# Mutational analysis of an antibody Fv designed against the Rcas_0037 MPN domain

The target is the MPN domain of UPF0758 protein Rcas_0037 from Roseiflexus castenholzii.

Target sequence: QIRSPTDAAQLMQIEMSHLDQEQLRAICLDTKNRVQKIQTVYVGSLNASMVRIGEVFKEAIRLNSASIIVVHNHPSGDPTPSPEDIVVTRQMIEAGRLLDIDVLDHLVIGNGRFVSMRERGLA

Starting Fv, with heavy chain (HC) and light chain (LC) each numbered sequentially: VH: EVQLVESGGGLVQPGGSLRLSCAASGFTFSIYRMNWVRQAPGKGLEWVGQIRNKFKGGTTHYAESVKGRFTISRDDSKNSLYLQMNSLKTEDTAVYYCARELTSFGGLDYWGQGTTVTVSS VL: DIVMTQTPLSLSVTPGQPASISCKSSQSLLDYYEGGRVNWVLQKPGQSPQRLIYEISKRSSGVPDRFSGSGSGTDFTLKISRVEAEDVGVYYCMQSGNGITFGQGTKLEIK

Predicted complex (target, then binder):
Amino acid sequence: QIRSPTDAAQLMQIEMSHLDQEQLRAICLDTKNRVQKIQTVYVGSLNASMVRIGEVFKEAIRLNSASIIVVHNHPSGDPTPSPEDIVVTRQMIEAGRLLDIDVLDHLVIGNGRFVSMRERGLA
Amino acid sequence: EVQLVESGGGLVQPGGSLRLSCAASGFTFSIYRMNWVRQAPGKGLEWVGQIRNKFKGGTTHYAESVKGRFTISRDDSKNSLYLQMNSLKTEDTAVYYCARELTSFGGLDYWGQGTTVTVSS
Amino acid sequence: DIVMTQTPLSLSVTPGQPASISCKSSQSLLDYYEGGRVNWVLQKPGQSPQRLIYEISKRSSGVPDRFSGSGSGTDFTLKISRVEAEDVGVYYCMQSGNGITFGQGTKLEIK
Repeated sequence: QIRSPTDAAQLMQIEMSHLDQEQLRAICLDTKNRVQKIQTVYVGSLNASMVRIGEVFKEAIRLNSASIIVVHNHPSGDPTPSPEDIVVTRQMIEAGRLLDIDVLDHLVIGNGRFVSMRERGLA
Repeated sequence: EVQLVESGGGLVQPGGSLRLSCAASGFTFSIYRMNWVRQAPGKGLEWVGQIRNKFKGGTTHYAESVKGRFTISRDDSKNSLYLQMNSLKTEDTAVYYCARELTSFGGLDYWGQGTTVTVSS
Repeated sequence: DIVMTQTPLSLSVTPGQPASISCKSSQSLLDYYEGGRVNWVLQKPGQSPQRLIYEISKRSSGVPDRFSGSGSGTDFTLKISRVEAEDVGVYYCMQSGNGITFGQGTKLEIK
């Protein structure tokens, strides 16, 4: 059960902090914030023009998820959000609004550290 | 400007039926979850039910106290929310508000003025 | 079902003095955002309800900064640092994470 940004980051940190490419993953959650699936959505540099928003939500729609948490890593180890991360986050939130699936947060995973876009007021 | 205007309230006998409407304007109605909340005279707020948007199939959820008697529907082409109330009881007497819901963590961000339903012999 | 319990149910305050309203949930509302689906609603006399605080601590547009919300888990608090005459009304806490349930309401009056 995911109850905080720290819970989500701990779930993802071991696997994602060592990746040599950016990956964007979606954590699909039920109404009690239990993980239904963790889906790798995109591999490669996060770019607003390249991220297919529909793919972010594909499994959430199939599973009838109540919400998702989006997570991606920075191979540099620095979890500071880029301008593109902010743009993609806003697009995903708008799509979630349309699909009636809450986007709870977007996490950026670095080496031993993470940033929550929601905690930073960026989402 | 966001507006929600309820109508259709009135006096009805126990066992009767009544249909409430909520006219929405000033926002993109079709993407919002919509809720009905009621308030009995001198009492607190009580959630009645919710309807999701069309991409979630217009799925509805109800408080136990009204389940099986009340039906929420929406017509996105008319920017309208409805509450069909059947088998009315005196305890259903209340002011009924419609309220919109952007996301579940933002709560009910706009409320209408309410319409009064009185169930009495 | 999640029960939201407010204390006190009635509060009489001298203008300029602080006020505090407690809301406790019957289950942990630990959500992703520290129970972030907890909101406060104000119903002024003769008016419909209006959202005051959302996501525990965020003020709705137009809400003065003398209002603040805090809490986590099962315990949530609304504070008014200096009560003014326009603050009279009934304050409801509510949760929106698992269905919607309201507290009983706290009536704020001016002494």

All structures and effects described here come from computational prediction of the complex, and none is measured.

## Trial 1. HC R52K

With HC R52K in CDR-H2, predicted affinity falls relative to the starting design. The arginine lies against target D100, forming a salt bridge with its side chain and a hydrogen bond with its backbone. The lysine variant cannot be placed reliably. Positive charge alone therefore seems insufficient, perhaps because lysine lacks arginine's broad array of hydrogen-bond donors.

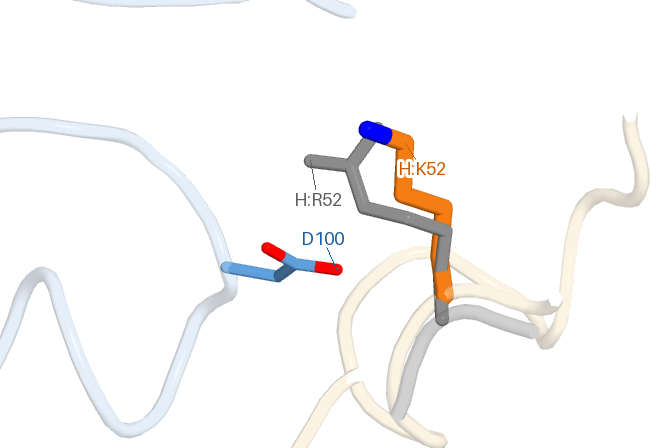
HC R52K beside target D100, with the old side chain in gray, the new one in orange and the target in blue. In every panel, a dashed line is a polar contact in that particular model; only those that persist from model to model count as bonds in the text.

## Trial 2. LC L30F and LC Y33F

The CDR-L1 mutations LC L30F and LC Y33F leave predicted affinity about level and are not kept. LC L30 rests against target R3, which phenylalanine only grazes. The ring at LC position 33 trades target R118 and E119 for the hydrophobic L104. These changes may be individually neutral or may offset each other.

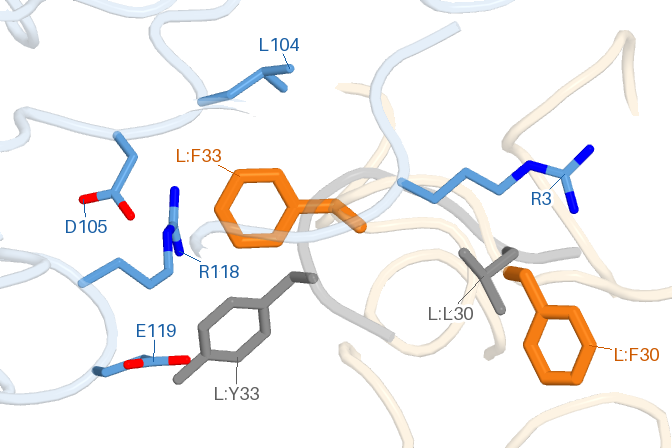
LC L30F and LC Y33F with target R3, L104, D105, R118 and E119.

## Trial 3. HC F55A

HC F55A, in CDR-H2, makes little difference to the prediction, so the starting design remains the current lead. Phenylalanine covers target L98 and L99, whereas alanine reaches only L99. The ring's additional hydrophobic contact appears dispensable.

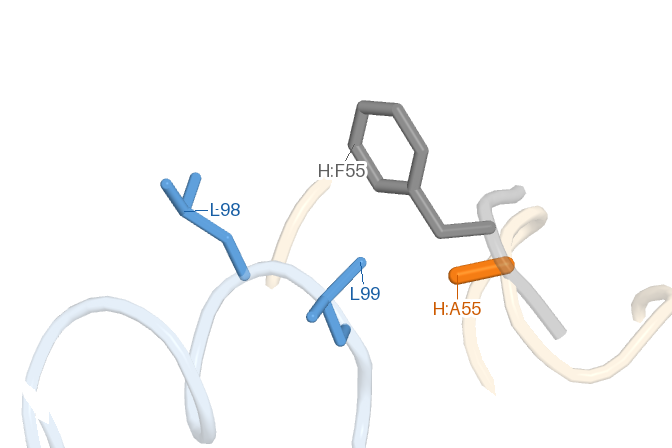
HC F55A next to target L98 and L99.

## Trial 4. HC R52N

Predicted affinity falls sharply with HC R52N. No dependable binding geometry emerges, so the new contacts are unknown. Asparagine is short and neutral, and probably cannot replace arginine's combined hold on the carboxylate and backbone of target D100.

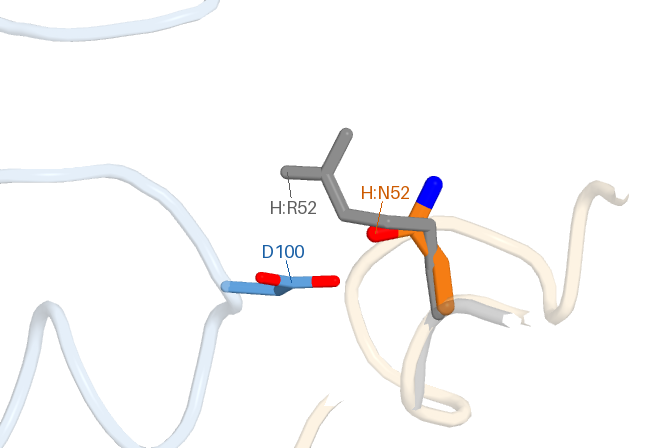
HC R52N near target D100, with the variant superposed on the earlier design's pose.

## Trial 5. HC K56S

The CDR-H2 mutation HC K56S comes out behind in the prediction. Lysine extends along target D100 and I101 and donates a hydrogen bond to the backbone of target S65. Serine is plausibly too short to do the same, although the variant's placement is too uncertain to confirm this.

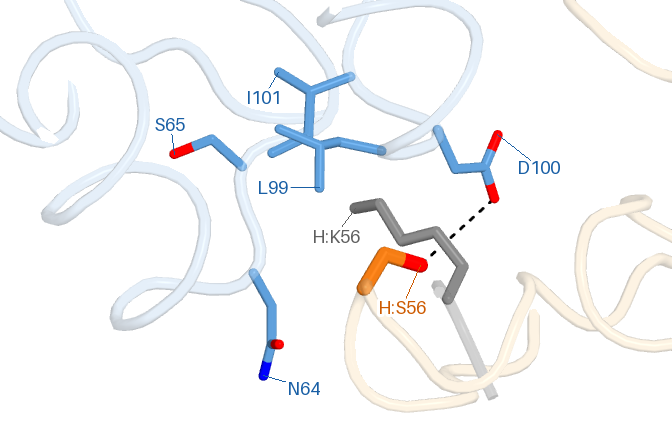
HC K56S with target N64, S65, L99, D100 and I101.

## Trial 6. HC S104D and LC Y32Q

When HC S104D in CDR-H3 is combined with LC Y32Q in CDR-L1, predicted affinity falls. In the current lead, HC S104 hydrogen-bonds to target D102, while LC Y32 sits among target I2, S4, P5, I69, L104 and D105 and hydrogen-bonds to D105. The variant has no well-defined bound position. Repulsion between the new aspartate and target D102 could be responsible, as could loss of the aromatic ring.

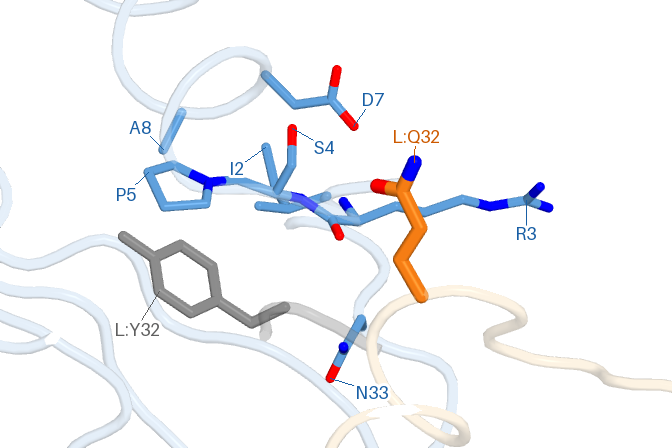
LC Y32Q, superposed on the earlier design's pose, near target residues including I2, R3, S4 and P5.

## Trial 7. HC R52S

HC R52S comes out behind the current lead, still the starting design, in the prediction. Serine cannot form the salt bridge to target D100, and the modelled complex is again uncertain. All three replacements point to a need for arginine's reach and guanidinium group, although the contacts do not explain why asparagine costs the most.

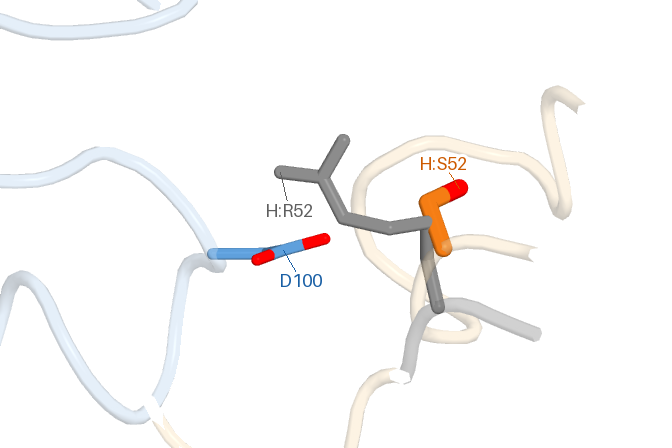
HC R52S beside target D100.

## Trial 8. HC T103Q

Predicted affinity rises with HC T103Q in CDR-H3, and this variant becomes the current lead. Threonine makes only marginal contact with target D102. Glutamine lies against target R97 and hydrogen-bonds to its backbone. The longer side chain probably helps by bringing a polar group within reach of the target helix.

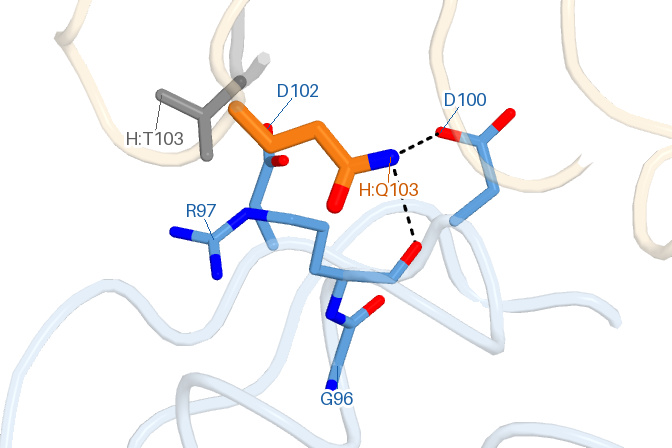
HC T103Q with target G96, R97, D100 and D102.

## Trial 9. LC L30D and LC D31G

Together, LC L30D and LC D31G come out ahead in the prediction, and both join HC T103Q in the current lead. Beforehand, LC L30 only brushes target R3, and LC D31 is similarly peripheral to target R3 and N33. The new LC D30 forms a salt bridge with target R3, while LC G31 lightly touches target R3 and S4.

Neighboring LC Y32 also shifts, leaving target I2, S4 and P5 for R118 and E119 and gaining a backbone-to-backbone hydrogen bond with target R3. Charge pairing and glycine's conformational freedom may both contribute, but this trial does not separate them.

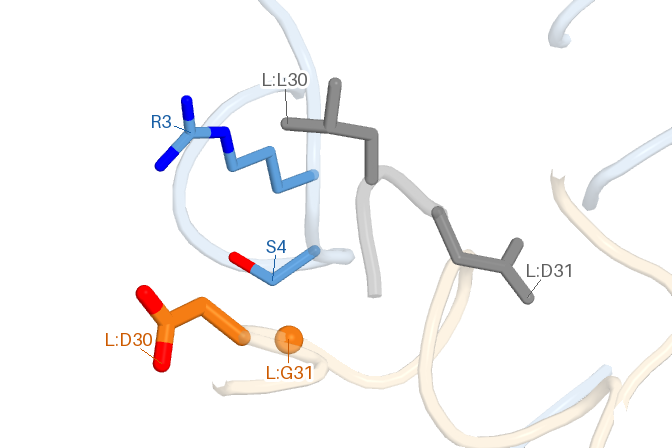
LC L30D and LC D31G near target R3 and S4, with the old binder superposed on the new pose.

## Trial 10. HC F105Y and LC Y32S

The variant carrying HC F105Y in CDR-H3 and LC Y32S comes out far behind in the prediction. Either ring at HC position 105 contacts target L104 and R118. LC S32, however, loses the backbone hydrogen bond to target R3 and the close contact with R118 and E119, and merely skims R3, P5 and R118. LC Y33 picks up contact with target R118. Removal of the LC Y32 ring is the likelier cause, though a penalty from the added hydroxyl at HC position 105 is not excluded.

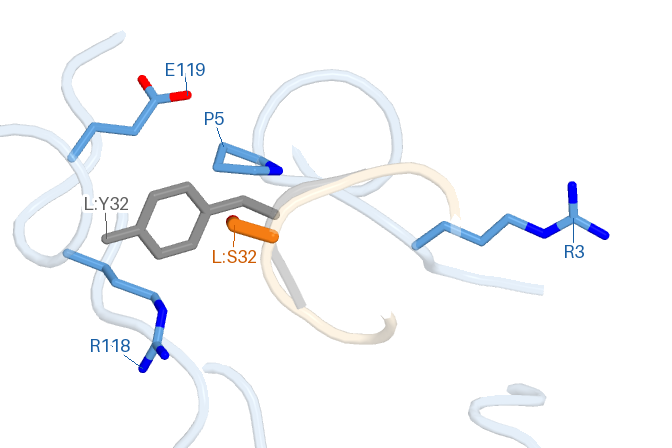
LC Y32S with target R3, P5, R118 and E119.

## Trial 11. LC D30E and LC E55W

Predicted affinity falls when LC D30E is paired with LC E55W in CDR-L2. LC E30 preserves the salt bridge to target R3 and adds packing against it. LC W55 contacts target R118 but cannot retain glutamate's salt bridge, which may account for part of the decline.

Elsewhere, HC I31 and HC Y32 lose contact with target R97, and LC E34 no longer lies against target R3. The HC Q103 backbone gains a hydrogen bond to target R97, and LC Y32 reaches target S4 and P5, apparently without compensating.

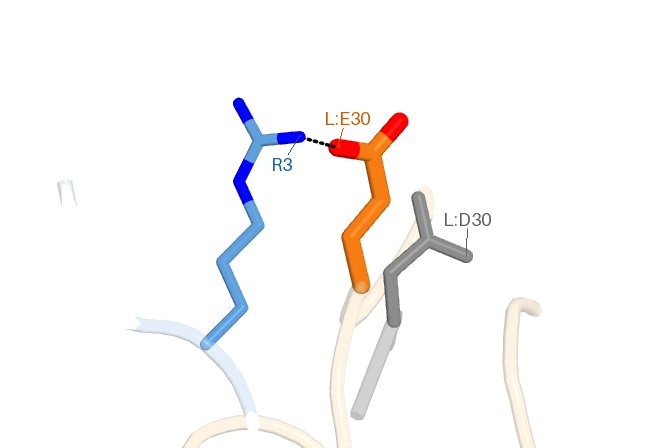
LC D30E beside target R3.

## Trial 12. HC I31V and LC Y32F

HC I31V in CDR-H1, together with LC Y32F, comes out behind in the prediction. The smaller valine keeps contact with target L98 but loses R97. LC F32 retains tyrosine's interactions with target R3, R118 and E119 and adds S4 and P5. The HC S104 backbone also loses its hydrogen bond to target D102. The visible losses thus lie in HC, but neither mutation is tested alone.

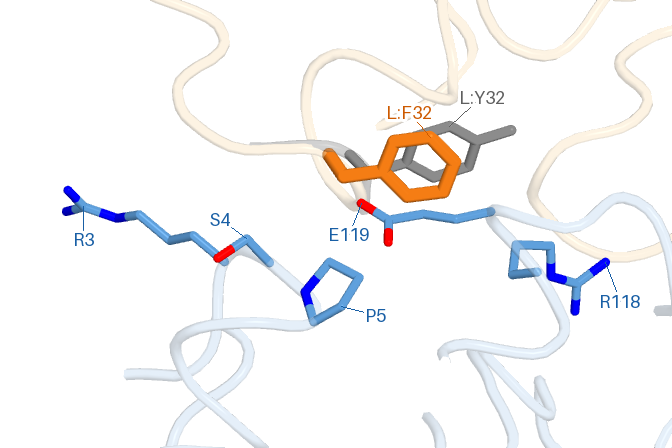
LC Y32F with target R3, S4, P5, R118 and E119.

## Trial 13. HC L102E

With HC L102E in CDR-H3, predicted affinity rises, and the mutation is added to the current lead. Leucine scarcely reaches target R97, whereas glutamate forms a salt bridge with it. Adjacent HC Q103 gains a hydrogen bond to the backbone of target V103. The benefit probably reflects charge complementarity with the arginine, perhaps with better seating of the loop.

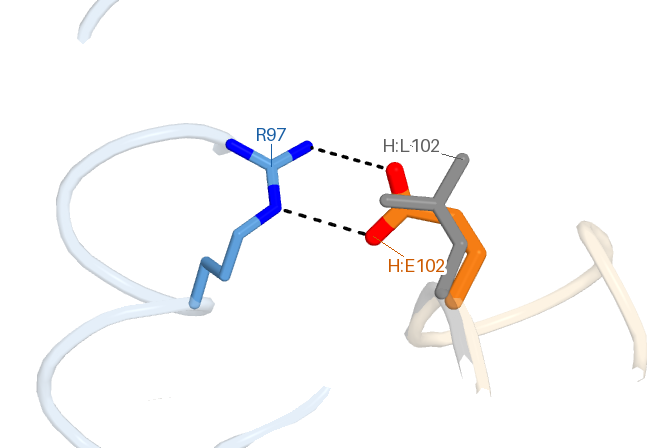
HC L102E beside target R97.

## Trial 14. LC G31Q

Predicted affinity falls steeply with LC G31Q. Local contacts explain little, since glycine grazes target R3 and S4 and glutamine still grazes R3. The larger changes are in CDR-H3, where HC Q103 and HC S104 both lose hydrogen bonds to the backbone of target V103. HC S104 also loses its packing against target D102, while HC Q103 gains a hydrogen bond to target D100. Glycine may permit a CDR-L1 conformation that lets both loops fit at once.

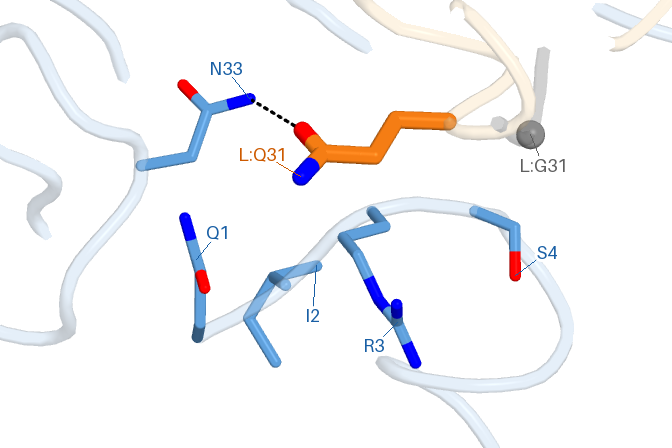
LC G31Q with target Q1, I2, R3, S4 and N33.

## Trial 15. HC S104V and LC G31P

The pair HC S104V and LC G31P comes out far behind the current lead in the prediction. Valine stays against target D102, but the hydrogen bonds from the serine backbone to D102 and from its hydroxyl to the target V103 backbone disappear. Proline has no persistent target contact in place of glycine's light ones. HC Q103 also loses its bond to target V103, and LC E55 its packing against target R118. Loss of the hydroxyl and stiffening of CDR-L1 are both plausible causes.

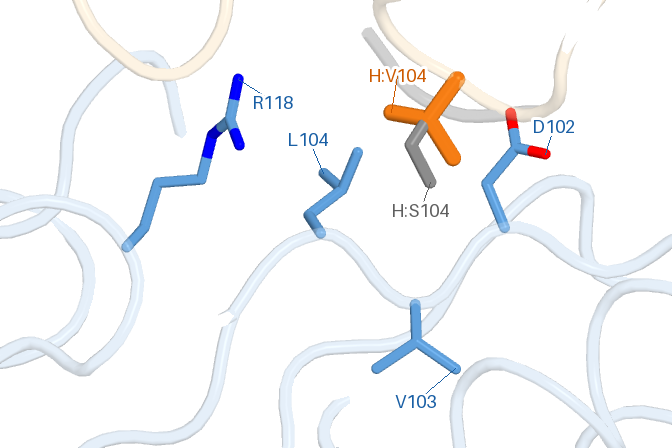
HC S104V with target D102, V103, L104 and R118.

## Final design

The best design overall is that of trial 13, which carries HC L102E, HC T103Q, LC L30D and LC D31G. It comes out far ahead of the starting design in the prediction, and its interface is modelled with confidence.

Final sequence: VH: EVQLVESGGGLVQPGGSLRLSCAASGFTFSIYRMNWVRQAPGKGLEWVGQIRNKFKGGTTHYAESVKGRFTISRDDSKNSLYLQMNSLKTEDTAVYYCAREEQSFGGLDYWGQGTTVTVSS VL: DIVMTQTPLSLSVTPGQPASISCKSSQSLDGYYEGGRVNWVLQKPGQSPQRLIYEISKRSSGVPDRFSGSGSGTDFTLKISRVEAEDVGVYYCMQSGNGITFGQGTKLEIK

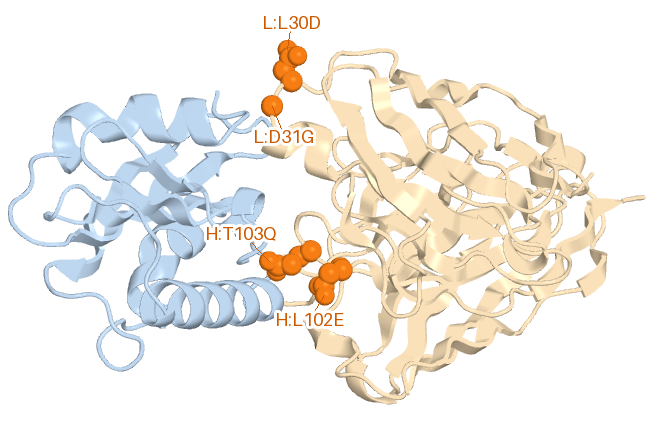
The final complex, with the target in pale blue, the binder in pale orange and side chains that differ from the start as orange spheres.

## What the predictions favor against this target

The predictions favor basic side chains facing the acidic target loop. HC R52 pairs with target D100, LC R37 with D102, and HC R33 with both. Arginine is preferred over every replacement tried at HC position 52, and the long HC K56 is preferred over serine. Nearby, HC F55 tolerates alanine.

In CDR-H3, the preference is for an acid at HC position 102 to meet target R97, and a long polar side chain at HC position 103, which finally bonds to the backbone of target G96 and V103. Paired mutations suggest, less firmly, keeping the small hydroxyl-bearing HC S104, along with HC I31 against the target helix and LC E55 near target R118.

In CDR-L1, the favored arrangement has glycine at LC position 31 followed by two aromatic residues. LC Y32 lies against target R118 and E119, and LC Y33 occupies the patch around target P5, I69 and L104 initially held by LC Y32. Acidic residues appear to suit target R3, although in the final model LC E34 supplies that salt bridge rather than LC D30.

The predictions argue most directly against replacing HC R52, shortening HC K56 to serine or placing glutamine at LC position 31. Every variant that alters LC Y32 or HC S104 also has lower predicted affinity, though always alongside a second mutation.